Biochemist: The target is an M15 family peptidase, with this sequence: MEKSANGWPASADPEAIEIVRKRVPGTDLKLRVAKPVAPLLVGFAAEFHKLVEPIDESKTLDDWGYCYRKLRGSNTIVSNHSSGTAIDLNATQHPLGAIGTFNEEQVRVINRLCRKYGLRWGGNYRNRKDEMHFEIALNAVQVETLIRGLEMETDEIEPEKTDQDSARGGGFLGARRA

The starting minibinder is: QLDPAIFARFSPENLADFVLKQLPHSDDKEAFKAAARSLFRRLGVTVEELVGADGLDPDDRATLRDIMR

Structure prediction before any mutation:
Amino acid sequence: MEKSANGWPASADPEAIEIVRKRVPGTDLKLRVAKPVAPLLVGFAAEFHKLVEPIDESKTLDDWGYCYRKLRGSNTIVSNHSSGTAIDLNATQHPLGAIGTFNEEQVRVINRLCRKYGLRWGGNYRNRKDEMHFEIALNAVQVETLIRGLEMETDEIEPEKTDQDSARGGGFLGARRA
Amino acid sequence: QLDPAIFARFSPENLADFVLKQLPHSDDKEAFKAAARSLFRRLGVTVEELVGADGLDPDDRATLRDIMR
Repeated sequence: MEKSANGWPASADPEAIEIVRKRVPGTDLKLRVAKPVAPLLVGFAAEFHKLVEPIDESKTLDDWGYCYRKLRGSNTIVSNHSSGTAIDLNATQHPLGAIGTFNEEQVRVINRLCRKYGLRWGGNYRNRKDEMHFEIALNAVQVETLIRGLEMETDEIEPEKTDQDSARGGGFLGARRA
Repeated sequence: QLDPAIFARFSPENLADFVLKQLPHSDDKEAFKAAARSLFRRLGVTVEELVGADGLDPDDRATLRDIMR
């Protein structure tokens, strides 16, 4: 199976790579993302909305995830959107190649959130910047480990009670029980 | 709905990039193509400027040409 730039399975057929549509908490926005990474991308988007700037407020749709296409500037490599492991947020405010579209405080929060959720920000690319773009920077094993760690952190925040159902899993990681 | 005021300062490359990224997410792809065509014409962008943008593959160029038909 073809792989996108970050090494995740990519396909023009979204069912082949388990693309799911998930609502971002606090918004009406739904993002199409690969199921194995959904807690990270959706959790990031929810905290971005709260801590960096609101999303889902443009009259034009400018927040999205999965689409199958070549990586810009490559004849052979597909973009990380083609594996459902990347999202663009507020694309009308952060067009390709624009630099400094976020202020210093926003950049600091973005970098902190990217570390928390295992993402790489397109504003940190060495070459052409893509400040609307955020992508999974971890492999599948690292992603699974990170999600489980975030779930354990969430469960540890709740009081230690015998009636806390350990079987109650969060379907959405990182933006719940905060 | 593609408001020309939002896109007035986009380069042809940025316009092509945005439209190509948004199209797969549209519930009504033909309506979106018509809106994109109207936007490009109102901004005075030619098909040659759109398909000449750096980083486009043949499928992207074909999509942009189809939009501008």

Every structure here is a computed model, and every binding outcome is a prediction rather than a measurement.

Could K21->D give the binder a tighter hold on the target?

Structural biologist: No, a looser hold is predicted. K21, in the binder's second helix, rests against target W64 and forms salt bridges with target D88 and D130. Aspartate would bring a negative charge toward those carboxylates, so repulsion is a likely cause, though the variant cannot be placed reliably on the target.

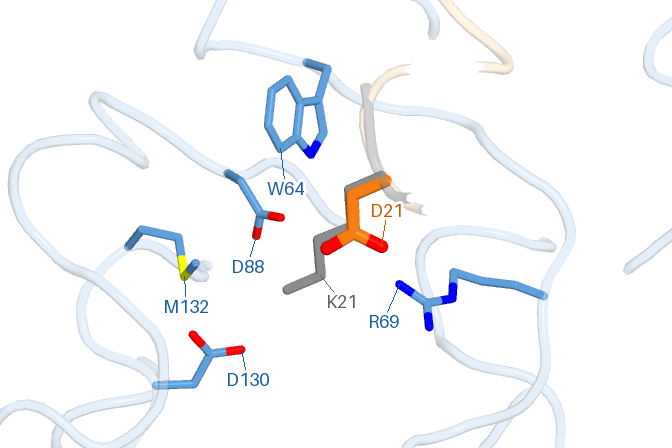
K21->D overlaid on the earlier pose, with the old side chain gray, the new one orange, and target W64, D88 and D130 blue. Each close-up shows one of several predicted models, with close polar atoms joined by dashes; the text goes by what most predictions agree on, which may be fewer bonds.

Biochemist: Does D17->Y/H25->R undermine what the starting design already does well?

Structural biologist: Yes, it undermines predicted binding. In helix 2, binder D17 pairs with target R72, while binder H25 lies against target W64 and hydrogen-bonds to the Y66 backbone. Tyrosine removes a charge and arginine replaces a compact ring, but the new contacts are uncertain, and this round cannot separate the effects.

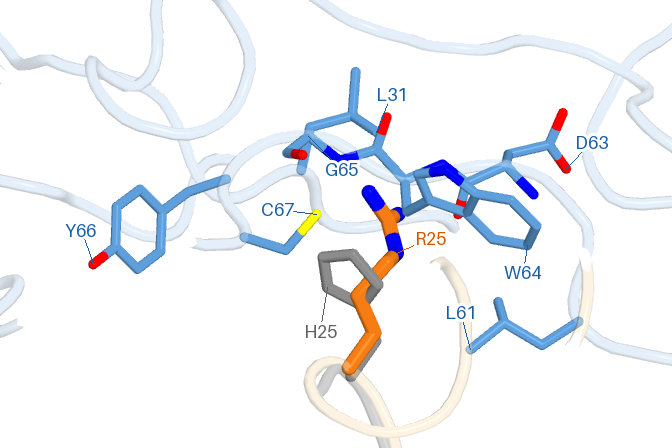
H25->R overlaid on the earlier pose, near target W64, Y66 and C67.

Biochemist: Would N14->S/H25->R be a step backward?

Structural biologist: No, the prediction is more like standing still. In helix 2, binder N14 touches target P95, whereas serine hydrogen-bonds to the target's L96 backbone. Binder R25 lies against target W64 and C67 but lacks histidine's bond to Y66. A gain and a loss may be cancelling, and the starting design remains the current lead.

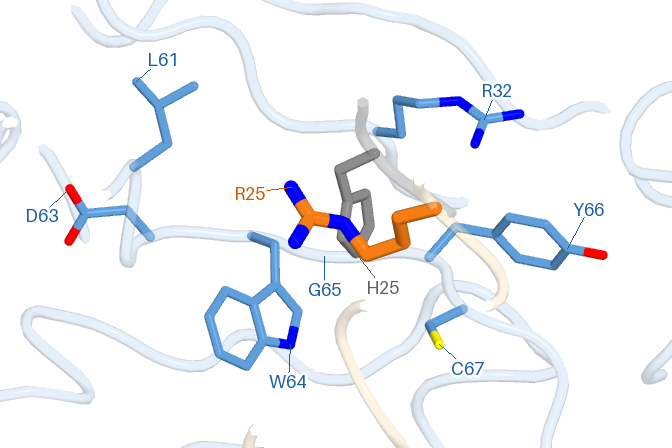
H25->R beside target W64, Y66 and C67.

Biochemist: Is binding better after K21->D/G55->Y, or not?

Structural biologist: It's predicted to be worse. Binder G55 sits in a loop, grazing target R72 and G73. No dependable bound arrangement emerges to show what tyrosine does there. The charge reversal at position 21 is already unfavorable alone and could account for the result.

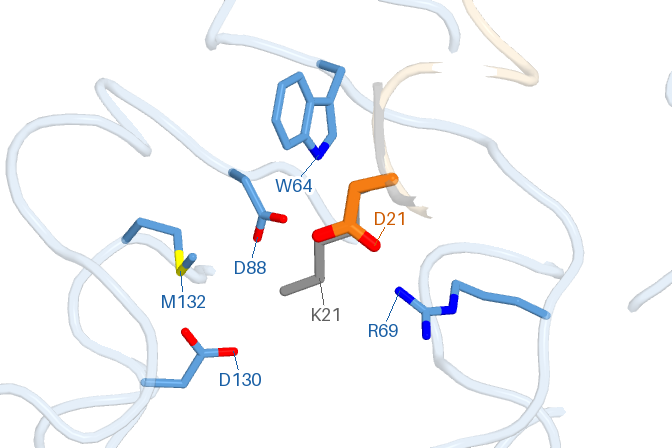
K21->D superimposed on the earlier pose, with target W64, D88 and D130.

Biochemist: Is the K21->P variant a weaker or stronger partner?

Structural biologist: Weaker, the models suggest, and its placement is unclear. Proline cannot reproduce lysine's salt bridges to target D88 and D130. It also lacks a backbone amide hydrogen, so it may distort helix 2.

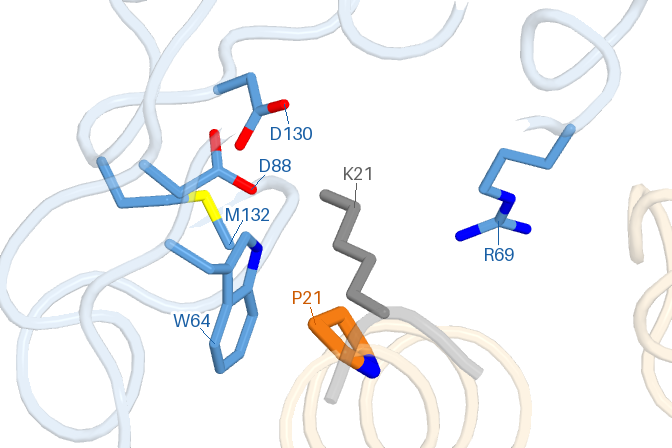
K21->P overlaid on the earlier pose, near target W64, D88 and D130.

Biochemist: True or false: D17->I would cost the binder some of its binding.

Structural biologist: True, a loss is predicted. Isoleucine puts a branched hydrocarbon where aspartate pairs with target R72. It plausibly suits that charged setting poorly, although the modelled complex is too uncertain to confirm this.

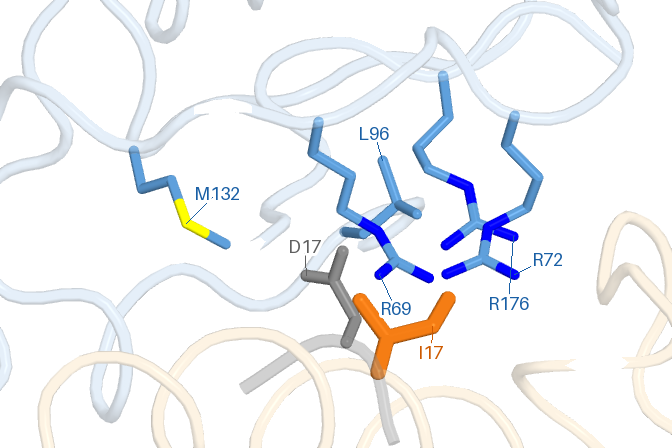
D17->I with target R69, R72 and L96.

Biochemist: Could N14->S alone give the binder a tighter hold?

Structural biologist: Yes, a far tighter predicted hold. Serine again trades contact with target P95 for a hydrogen bond to the L96 backbone. Binder E13 also gains contact with target L96, and binder G55 forms a backbone-to-backbone hydrogen bond with target G73. The smaller side chain may let the binder settle closer. This becomes the current lead, and implies that H25->R masks the benefit when the two are combined.

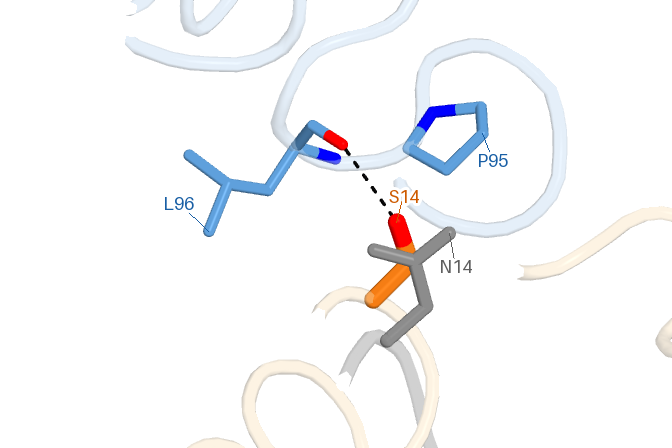
N14->S beside target P95 and L96.

Biochemist: Does D17->E undermine what the current lead does well?

Structural biologist: Yes, predicted binding falls sharply. Like aspartate, glutamate pairs with target R72 and touches L96, and it even adds a salt bridge to target R69. The contacts don't explain the drop, but keeping the charge is evidently not enough.

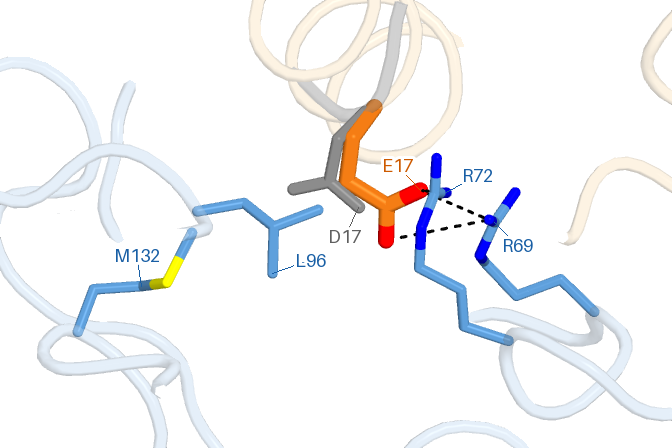
D17->E among target R69, R72, L96 and M132.

Biochemist: Would K21->I be a step backward?

Structural biologist: Yes, computed binding worsens greatly, with no trustworthy fit to the target. Isoleucine offers hydrocarbon that might suit target W64, but it lacks lysine's reach and positive tip, which probably matter beside target D88 and D130.

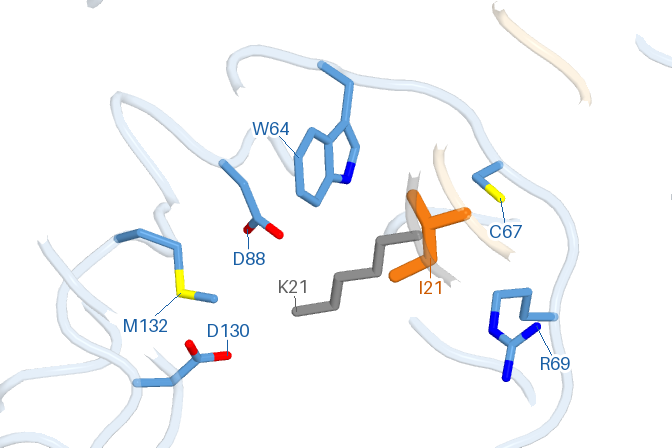
K21->I with target W64, D88 and D130.

Biochemist: Is binding better after Q22->R/H25->R, or not?

Structural biologist: No, it's modelled as worse. Binder Q22, in helix 2, touches target W64 and hydrogen-bonds to the L61 backbone. Arginine keeps these and adds L61 packing and a bond to the target's T60 backbone, but binder Q1 and F18 lose their T60 contacts. Binder R25 stays against W64 while approaching target R32. Repulsion there, or the lost contacts, could outweigh the gains.

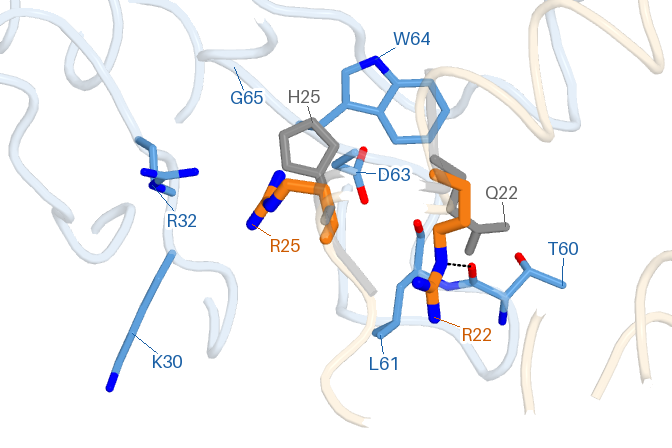
Q22->R/H25->R with target R32, T60, L61 and W64.

Biochemist: Is the D57->T/P58->D variant a weaker or stronger partner?

Structural biologist: Stronger, by prediction. Binder loop residue D57 packs against target K70 and forms a salt bridge with it, whereas threonine only brushes K70, L71, S74 and N75. In binder helix 5, P58 has no steady partner, and aspartate just grazes target N75. Binder D17 also loses its salt bridge to target R72, as does binder K21 to target D88. These contacts don't account for the gain, and neither mutation can be credited alone. Both join N14->S in the current lead.

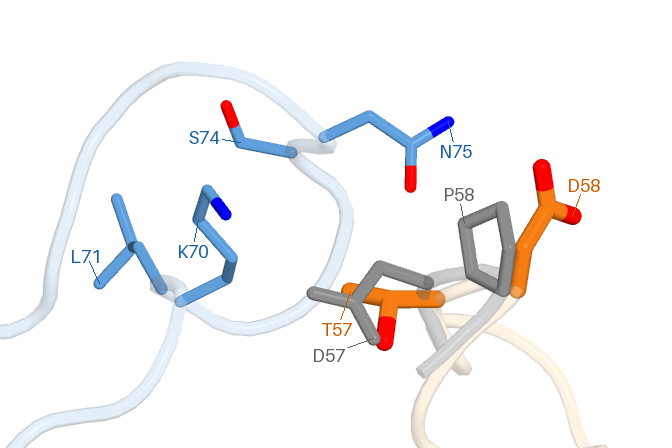
D57->T/P58->D near target K70, L71, S74 and N75.

Biochemist: True or false: I6->R/P24->D would cost the binder some binding.

Structural biologist: True, and the expected loss is large. In binder helix 1, R6 keeps isoleucine's contact with target T92 and adds a hydrogen bond to it. In helix 2, D24 keeps proline's contact with target C67 and adds a salt bridge to R69. Binder K21 and H25 even regain their bonds to target D88 and Y66. Nothing in these contacts explains the loss or shows which mutation causes it.

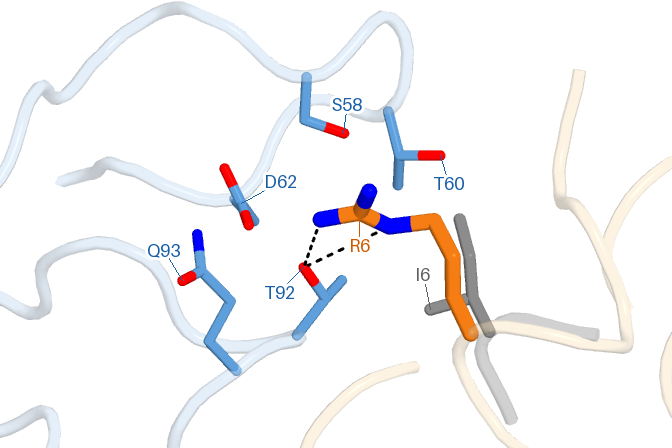
I6->R with target T60, D62 and T92.

Biochemist: Could Q1->H/D58->T tighten the hold?

Structural biologist: No, the predicted hold stays similar. Binder positions 1, at the N-terminus, and 58 go from glancing contacts to backbone hydrogen bonds with target T60 and N75, respectively. Such bonds may add little if they merely replace bonds to water. Neither mutation is kept.

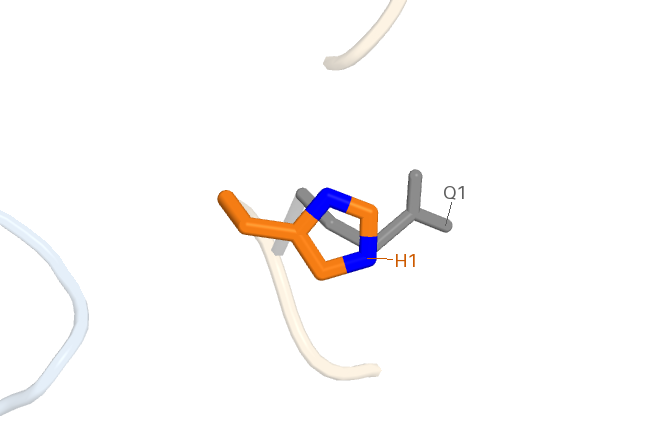
Q1->H, with no target residue near enough to be drawn.

Biochemist: Does F18->R/Q22->V undermine the current lead?

Structural biologist: Yes, severely in the prediction, and no convincing complex emerges. Binder F18, in helix 2, nestles among target T60, D62, W64, A91 and T92, while binder Q22 contacts target W64 and L61 and bonds to the L61 backbone. Arginine probably fits the ring's site poorly, and valine's side chain cannot hydrogen-bond. Either or both could be responsible.

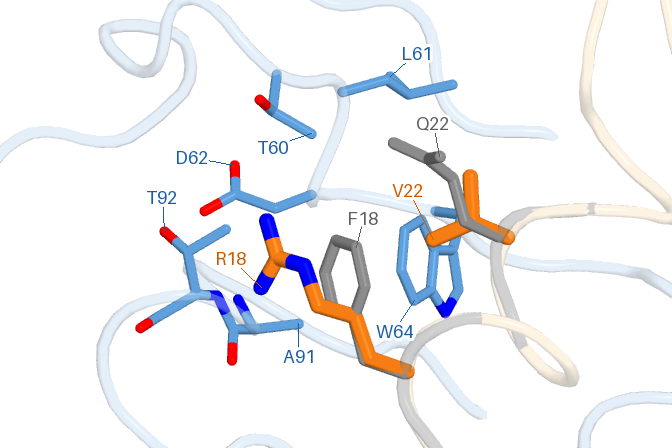
F18->R/Q22->V overlaid on the earlier pose, with target T60, L61, W64 and T92.

Biochemist: Would H25->R by itself be a step backward?

Structural biologist: Yes, modelled binding is much worse. Histidine lies against target W64 and C67 in the current lead, while arginine keeps only W64. Arginine's contacts vary between rounds, so the likeliest common explanation is that a compact ring suits this site better than a long, charged chain.

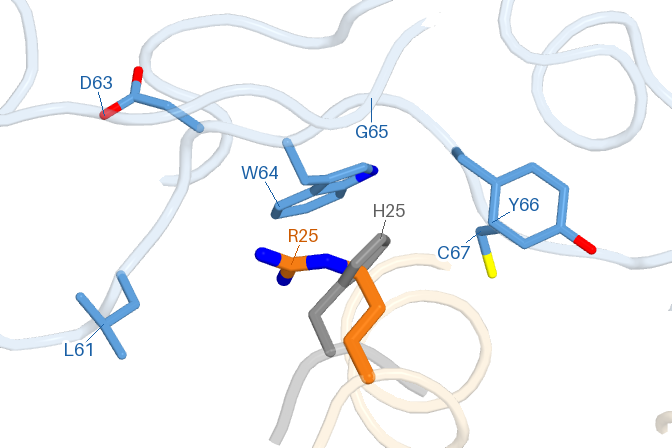
H25->R next to target W64, G65, Y66 and C67.

Biochemist: Is binding better after K21->L/D58->N, or not?

Structural biologist: It's predicted to be far worse, with the binder's position unresolved. Binder K21 now touches target W64 and M132 and pairs with D130, a salt bridge leucine cannot make. Binder D58 only skims target N75, so losing lysine is the likelier cause, as the other K21 variants also suggest.

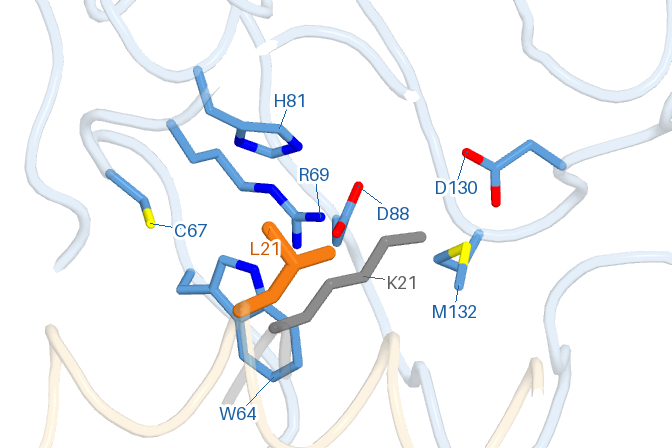
K21->L with target W64, D88, D130 and M132.

Biochemist: Which design ranks highest overall?

Structural biologist: The one carrying N14->S/D57->T/P58->D. Its interface is modelled with confidence, and it is predicted to bind far better than the start. Its sequence is: QLDPAIFARFSPESLADFVLKQLPHSDDKEAFKAAARSLFRRLGVTVEELVGADGLTDDDRATLRDIMR

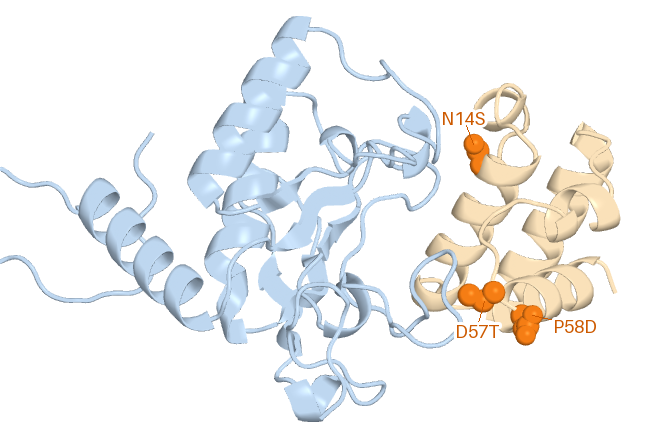
The whole final complex, with the target pale blue, the binder pale orange, and the side chains from N14->S/D57->T/P58->D as orange spheres.

Biochemist: What does this target want from a binder?

Structural biologist: The predictions favor an interface carried by binder helix 2. They prefer a small hydrogen-bonding serine at 14, facing the target's L96 backbone, and a long, positive lysine at 21, reaching past target W64 to D130. At 25, histidine's ring suits target W64 and C67. At 17, the short aspartate outranks every replacement tried, although its salt bridge to target R72 is absent from the best design.

An aromatic F18 and a hydrogen-bonding Q22 complete the binder's packing around target W64, though neither is varied alone. Binder I6, F7 and F10 offer hydrophobic surface to target T92, binder E13 pairs with target R72 and R128, and the backbone of binder D54 and G55 bonds to target R72 and G73. Binder T57 and D58 are favored as a pair despite little direct contact.

The predictions argue against acidic, aliphatic or proline replacements at 21, arginine at 25, and longer or hydrophobic side chains at 17. They also caution against judging a design by added salt bridges, since some variants gain them and still rank far lower.